User: The target is a Treponema type II toxin-antitoxin system RelE/ParE family toxin.

Target sequence: MPNTIHYSPEALADMDDTYDYIRFELQNPIAAKNTIDGIRNAIQDLKTLDNIGVKVFLPNGLETAYRFIHFKKYLIFYRQIEHDVFIDRIMHESRDYIRILFGDVIK

Starting nanobody, numbered sequentially: QVQLVESGGGLVQAEGSLRLSCLVSGDISSNYILGWYRQAPGKQREFVARILFDGSTYYADSVRGRFTISKDNSKKTLYLQMGSLQPEDTAVYYCRLIDGYDYWGQGTQVTVSS

The predicted pose of the binder on its target:
Amino acid sequence: MPNTIHYSPEALADMDDTYDYIRFELQNPIAAKNTIDGIRNAIQDLKTLDNIGVKVFLPNGLETAYRFIHFKKYLIFYRQIEHDVFIDRIMHESRDYIRILFGDVIK
Amino acid sequence: QVQLVESGGGLVQAEGSLRLSCLVSGDISSNYILGWYRQAPGKQREFVARILFDGSTYYADSVRGRFTISKDNSKKTLYLQMGSLQPEDTAVYYCRLIDGYDYWGQGTQVTVSS
């Protein structure tokens, strides 16, 4: 049974921001399209492949609920719970993803 | 740090109703996933219902139409409204929160008598 893919609002905004940066800041519409298409295609692998990619650990070694997969220099962070896959964030590998994933806290 | 405390369980007659609550304390990530699971005697823990930070809901087939998951953000409380209860709904019900971490509550017993 294939998994169901759910995008967070943050992940959708990340894709839009990635597209806009490459398209308008870097003035490269071909690369913008190819990057977004590649990210979408990589996410499709999660429909049939469970828990692939790299498990995220904190610097102190504590395991988190997150995993990521790659497309080029982009990391696609997700959590899988049973047959539901939640795409949490999509960002360039140079970014501080621990801060980004854990930075928004509801007190 | 994060604690989940369930309440509202008890003994109820078949076709009856119960409302479970789960109080969330501590700091949690804004992209949380909240849900209810249950474990009947001699069975594995099974998914019941889930609500995402954006309000989207999902139900196991066995409870769809009878149970309603909801949350009150101001009270940091997750609810499960259970209607048309049957003896096979008898179980310990657990609250689960997944943000960057995976947390479970202690559980609350629901017993449905015939």

All structures and binding changes here come from computer predictions, not measurements.

What happens with Ile28→Tyr + Ile98→Met in the nanobody? Ile28, in CDR1, shares a backbone hydrogen bond with target Ile106. Ile98, in CDR3, lies against target Ile81 and makes a backbone hydrogen bond with target Arg79.

Expert: Predicted affinity is lower, and no reliable binding pose emerges. Either change could be responsible. The starting design remains the parent, the best design so far.

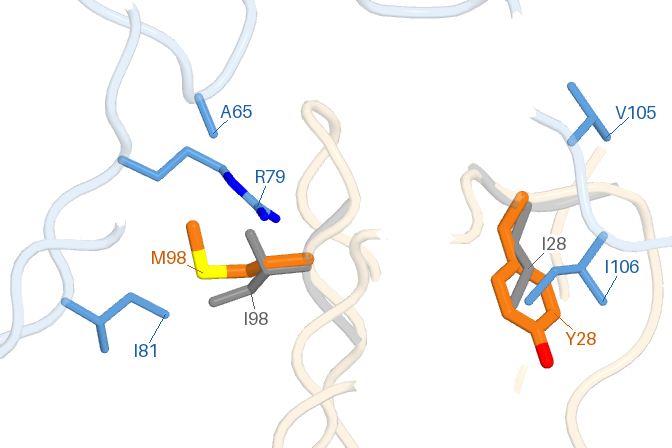
Ile28→Tyr + Ile98→Met near target Arg79, Ile81 and Ile106, with old side chains gray, new ones orange and target residues blue. Dashes in these pictures mark polar contacts in a single prediction; the text counts only contacts that most of the models share.

User: What about Gly26→Ser + Ile98→Val? Gly26, in CDR1, only grazes target Ile106 and Lys107, while Ile98 rests on target Ile81.

Expert: This pair lowers predicted affinity and leaves the pose uncertain. Glycine allows backbone shapes that serine may resist, but the two effects cannot be separated.

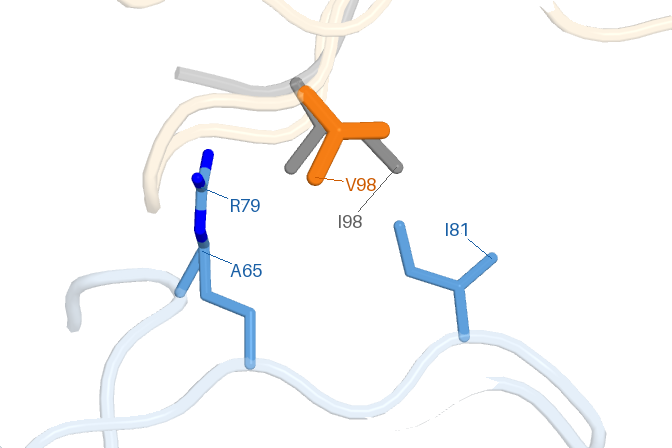
Ile98→Val near target Arg79 and Ile81, overlaid on the parent's pose.

User: And Gly26→Tyr + Ser29→Leu? Both CDR1 residues brush target Ile106, and Ser29 also skims target Tyr66, Leu101, Asp104 and Val105.

Expert: Predicted affinity falls. The model cannot place the nanobody dependably, so contacts offer no explanation.

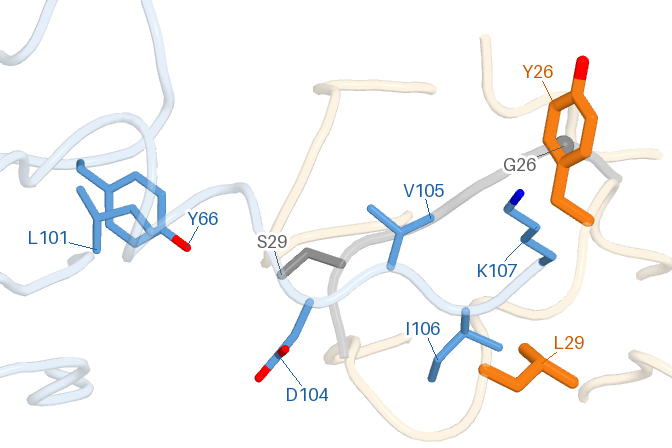
Gly26→Tyr + Ser29→Leu near target Asp104, Val105 and Ile106, overlaid on the parent's pose.

User: Tyr32, in CDR1, leans on target Ile106. What does Tyr32→Val do?

Expert: It gives lower predicted affinity and no settled pose. Valine may be too small to replace the ring, either against the target or in supporting the loop.

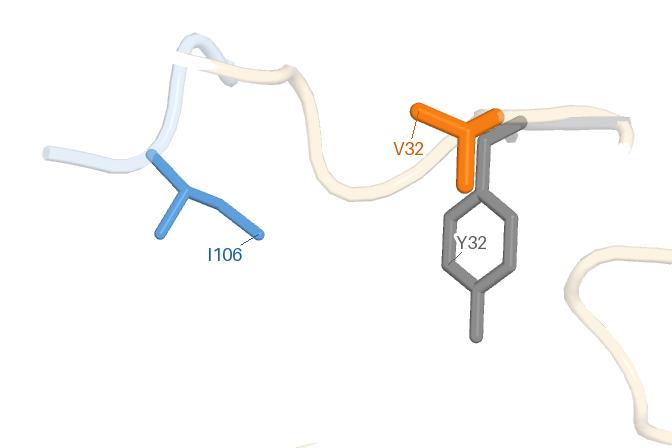
Tyr32→Val near target Ile106.

User: How does Tyr58→Phe + Tyr101→Phe fare? Tyr58, in CDR2, has no consistent target contact. Tyr101, in CDR3, sits against target Leu58, Leu62 and Phe102.

Expert: Predicted affinity is higher, making this the parent. The nanobody's Phe58 meets target His6, and its Phe101 adds target Glu63 and Thr64, though its Phe53 leaves target Ser8 and Pro9. Losing a hydroxyl may suit the greasy patch around position 101, but either change could supply the gain.

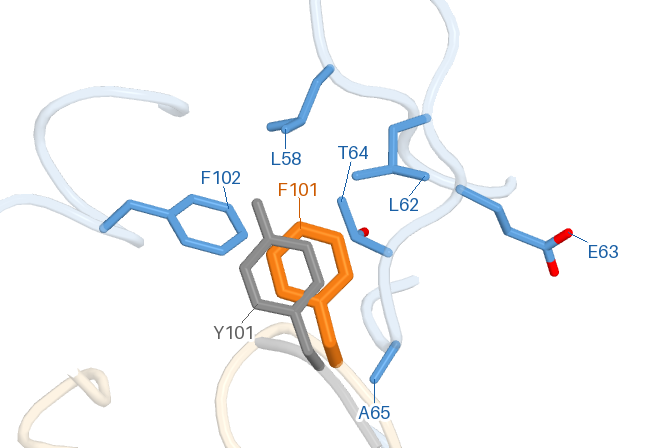
Tyr101→Phe among target Leu58, Leu62, Glu63, Thr64 and Phe102.

User: What about Ile28→Val + Phe101→Asn? Ile28 pairs with the backbone of target Ile106, and Phe101 covers that greasy patch.

Expert: Predicted affinity is far lower, with no trustworthy pose. Small, polar asparagine probably suits the patch poorly, although Val28 may contribute.

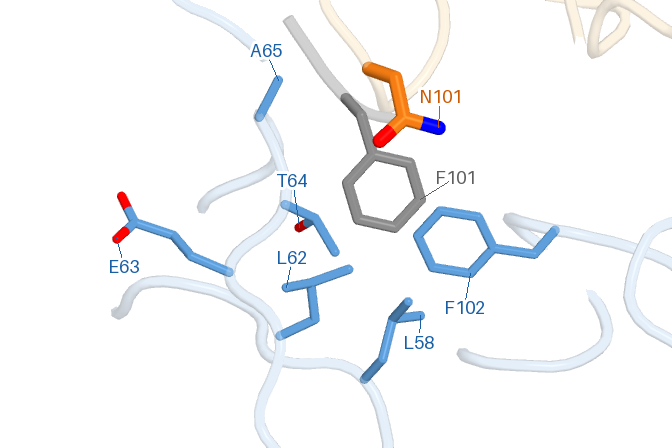
Phe101→Asn near target Leu58, Leu62 and Phe102.

User: And Ile98→Val alone? Ile98 still contacts target Arg79 and Ile81.

Expert: Predicted affinity rises, and the parent takes on Val98. Both contacts persist and the nanobody's Ser30 loses packing against target Asp104, so contacts do not explain the gain. The earlier loss with valine may reflect Ser26 or the different parent.

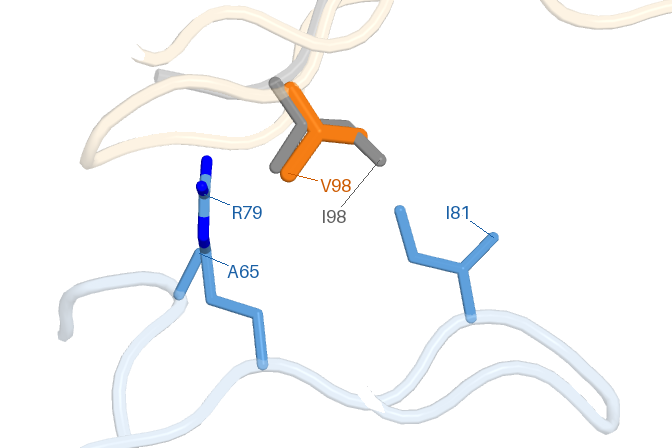
Ile98→Val beside target Arg79 and Ile81.

User: Gly100, in CDR3, shares a backbone hydrogen bond with target Ala65. What does Gly100→Val do?

Expert: Predicted affinity is about the same, so the parent keeps glycine. Valine retains the bond and reaches target Thr64, Phe102 and Val105. However, CDR1 loses its backbone bonds to target Asp104 and Ile106 and its contact with target Lys107, perhaps cancelling the benefit.

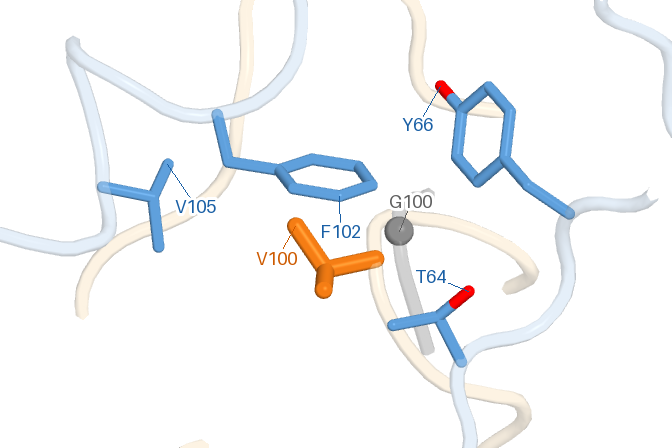
Gly100→Val near target Thr64, Phe102 and Val105.

User: What about Val98→Ala + Gly100→Asp? Val98 contacts target Arg79 and Ile81, and Gly100 bonds to target Ala65.

Expert: The variant has much lower predicted affinity and no reliable pose. Alanine may give up packing, while aspartate may push a charge toward target Phe102. Neither effect is isolated.

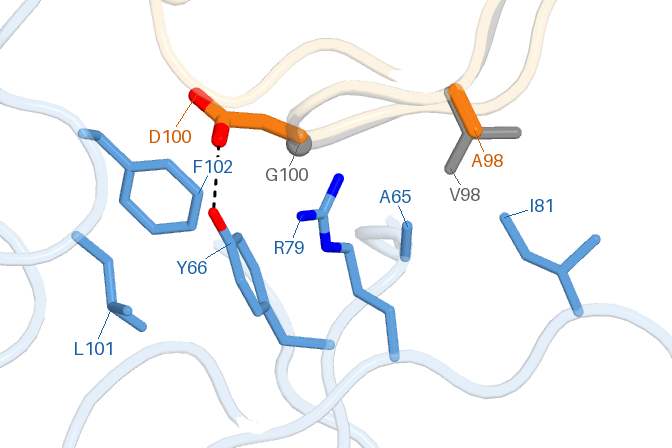
Val98→Ala + Gly100→Asp near target Ala65, Ile81 and Phe102.

User: Phe53, in CDR2, now lacks any stable target contact. How does Phe53→Tyr compare?

Expert: Predicted affinity is higher, and Tyr53 joins the parent. It lies against target Glu10, on a helix, and hydrogen-bonds to it, probably through the added hydroxyl. The nanobody's Ser30 also regains its packing with target Asp104.

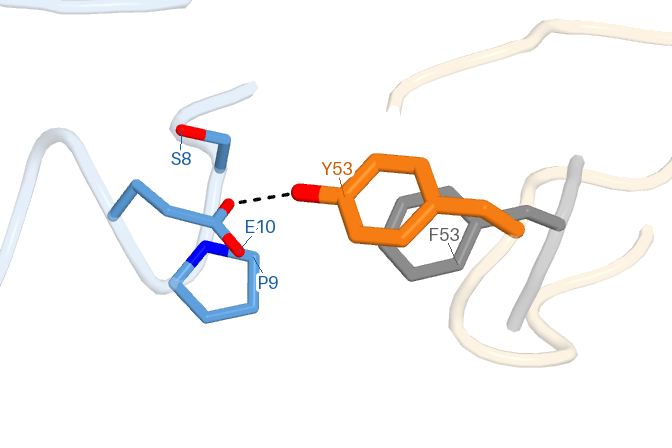
Phe53→Tyr near target Ser8, Pro9 and Glu10.

User: And Tyr32→Trp + Ile33→Gln? Tyr32 touches target Ile106, while Ile33, also in CDR1, rests on target Arg79, Ile81 and Phe86.

Expert: Together they lower predicted affinity. Trp32 hardly reaches target Ile106, Gln33 keeps only target Phe86, and framework Lys76 loses target Lys107. Polar glutamine may suit this largely hydrophobic strand surface poorly, though the pairing leaves that unproven.

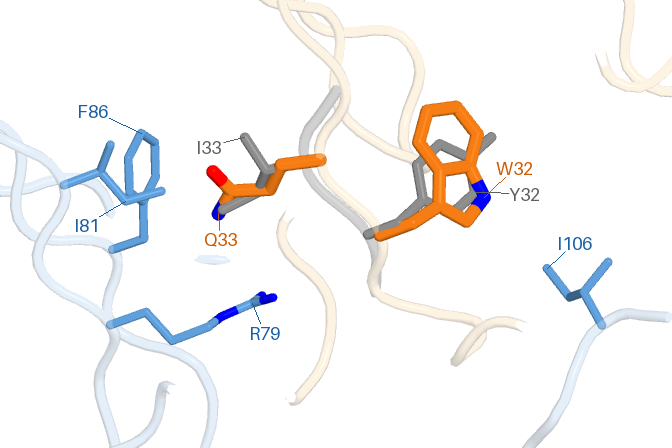
Tyr32→Trp + Ile33→Gln near target Arg79, Ile81, Phe86 and Ile106.

User: What does Ile33→Phe do to that packing on target Arg79, Ile81 and Phe86?

Expert: Predicted affinity drops sharply, and the pose becomes uncertain. Being hydrophobic seems insufficient here, as the rigid ring probably does not fit isoleucine's space.

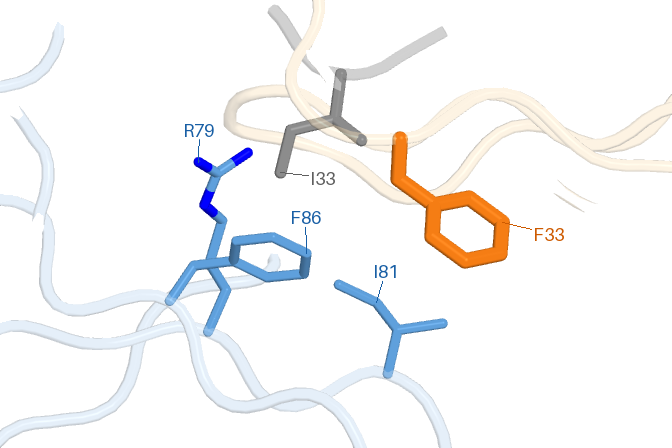
Ile33→Phe near target Arg79, Ile81 and Phe86.

User: How about Val98→Asn? Val98 has its backbone bond with target Arg79 and packs against target Ile81.

Expert: Predicted affinity is lower. Asparagine keeps both contacts and adds a hydrogen bond to target Arg79, but the nanobody's Asp99 loses its bond to that arginine, and its Lys76 leaves target Lys107. The new bond may not repay the cost of a polar group beside isoleucine.

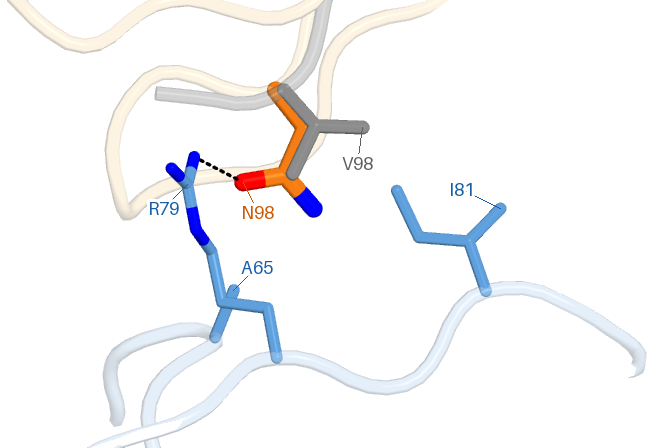
Val98→Asn beside target Arg79 and Ile81.

User: What about Ser29→Tyr + Tyr32→Trp? Ser29 now skims target Phe102, Asp104, Val105 and Ile106, and Tyr32 leans on target Ile106.

Expert: Predicted affinity goes up, and both changes enter the parent. Tyr29 settles against target Phe102 and Val105, while Trp32 only brushes target Ile106. The new aromatic packing is a plausible cause, though Trp32 could help by shaping the loop.

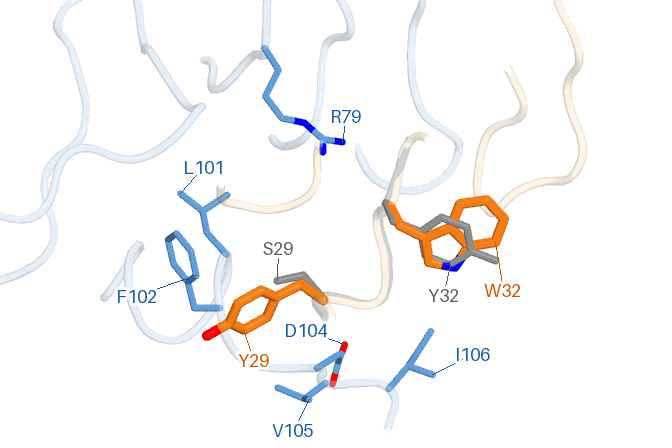
Ser29→Tyr + Tyr32→Trp near target Phe102, Val105 and Ile106.

User: And Tyr29→Ser + Ile33→Val? Tyr29 covers target Phe102 and Val105, and Ile33 spans target Arg79, Ile81 and Phe86.

Expert: Predicted affinity is far lower. Ser29 makes no lasting contact, and Val33 misses target Arg79. The nanobody's Ser30 loses target Asp104 and its Arg50 loses target Phe86, although its Asn31 gains a hydrogen bond to target Asp88. Shrinking either side chain could be loosening the interface.

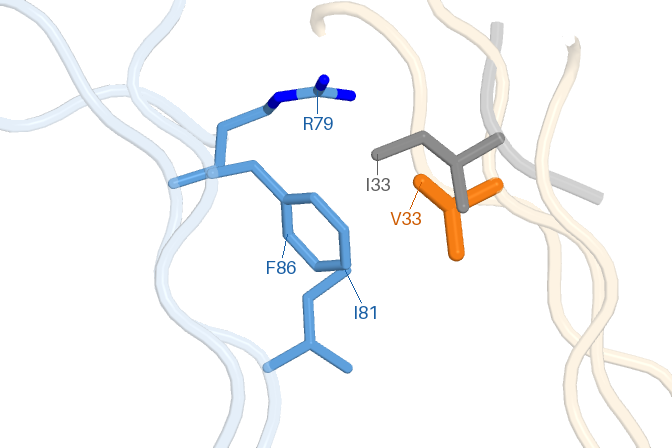
Ile33→Val near target Arg79, Ile81 and Phe86.

User: Asp99, in CDR3, makes a backbone hydrogen bond with target Arg79. What does Asp99→Glu do?

Expert: It lowers predicted affinity greatly. That bond survives, but the nanobody's Ser30 loses packing with target Asp104 and Ile106, and its Asn31 loses a hydrogen bond to target Tyr66. With the charge unchanged, the extra length may be disturbing CDR1.

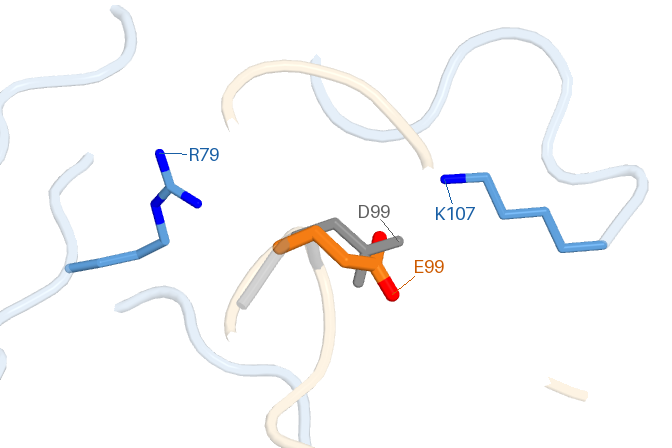
Asp99→Glu near target Arg79 and Lys107.

User: Which design is best overall?

Expert: The current parent, carrying Ser29→Tyr + Tyr32→Trp + Phe53→Tyr + Tyr58→Phe + Ile98→Val + Tyr101→Phe. Its predicted affinity is far higher than the starting design's, and its interface is modelled confidently.

Final sequence: QVQLVESGGGLVQAEGSLRLSCLVSGDIYSNWILGWYRQAPGKQREFVARILYDGSTFYADSVRGRFTISKDNSKKTLYLQMGSLQPEDTAVYYCRLVDGFDYWGQGTQVTVSS

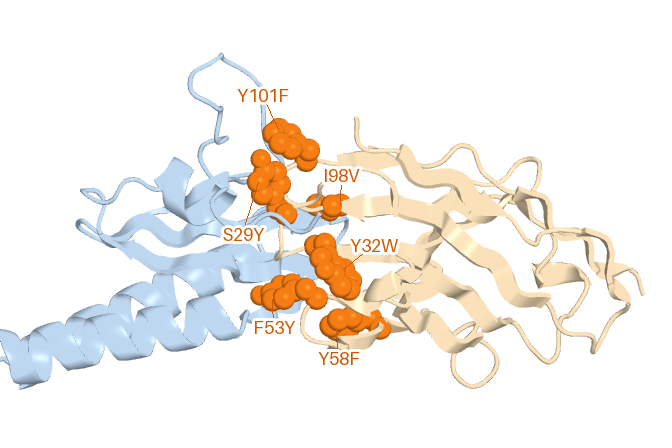
The final complex, with the target pale blue, the nanobody pale orange and side chains that differ from the start as orange spheres.

User: What does this target want from a binder?

Expert: The predictions favor closely sized hydrophobic side chains on the target's strands: Ile33 against target Arg79, Ile81 and Phe86, and Val98 against target Ile81. Aromatic rings appear to suit the area around target Phe102, where the nanobody places Tyr29 and Phe101, though both arrived in paired changes. In CDR2, Tyr53 offers target Glu10 a hydrogen bond, and Phe58 meets target His6.

The best design also retains backbone bonds from CDR1 to target Asp104 and Ile106, and from CDR3 to target Ala65 and Arg79. The nanobody's Arg50 and Arg96, never varied, form salt bridges with target Glu82, and Arg50 also pairs with target Asp84.

The predictions argue against valine at nanobody position 32, phenylalanine at 33, asparagine at 98 and glutamate at 99. Paired changes cast less certain doubt on replacing Gly26 or Ile28, shrinking Tyr29 or Ile33, and putting polar side chains at 33, 100 or 101. An added contact seems to help little when it disrupts others.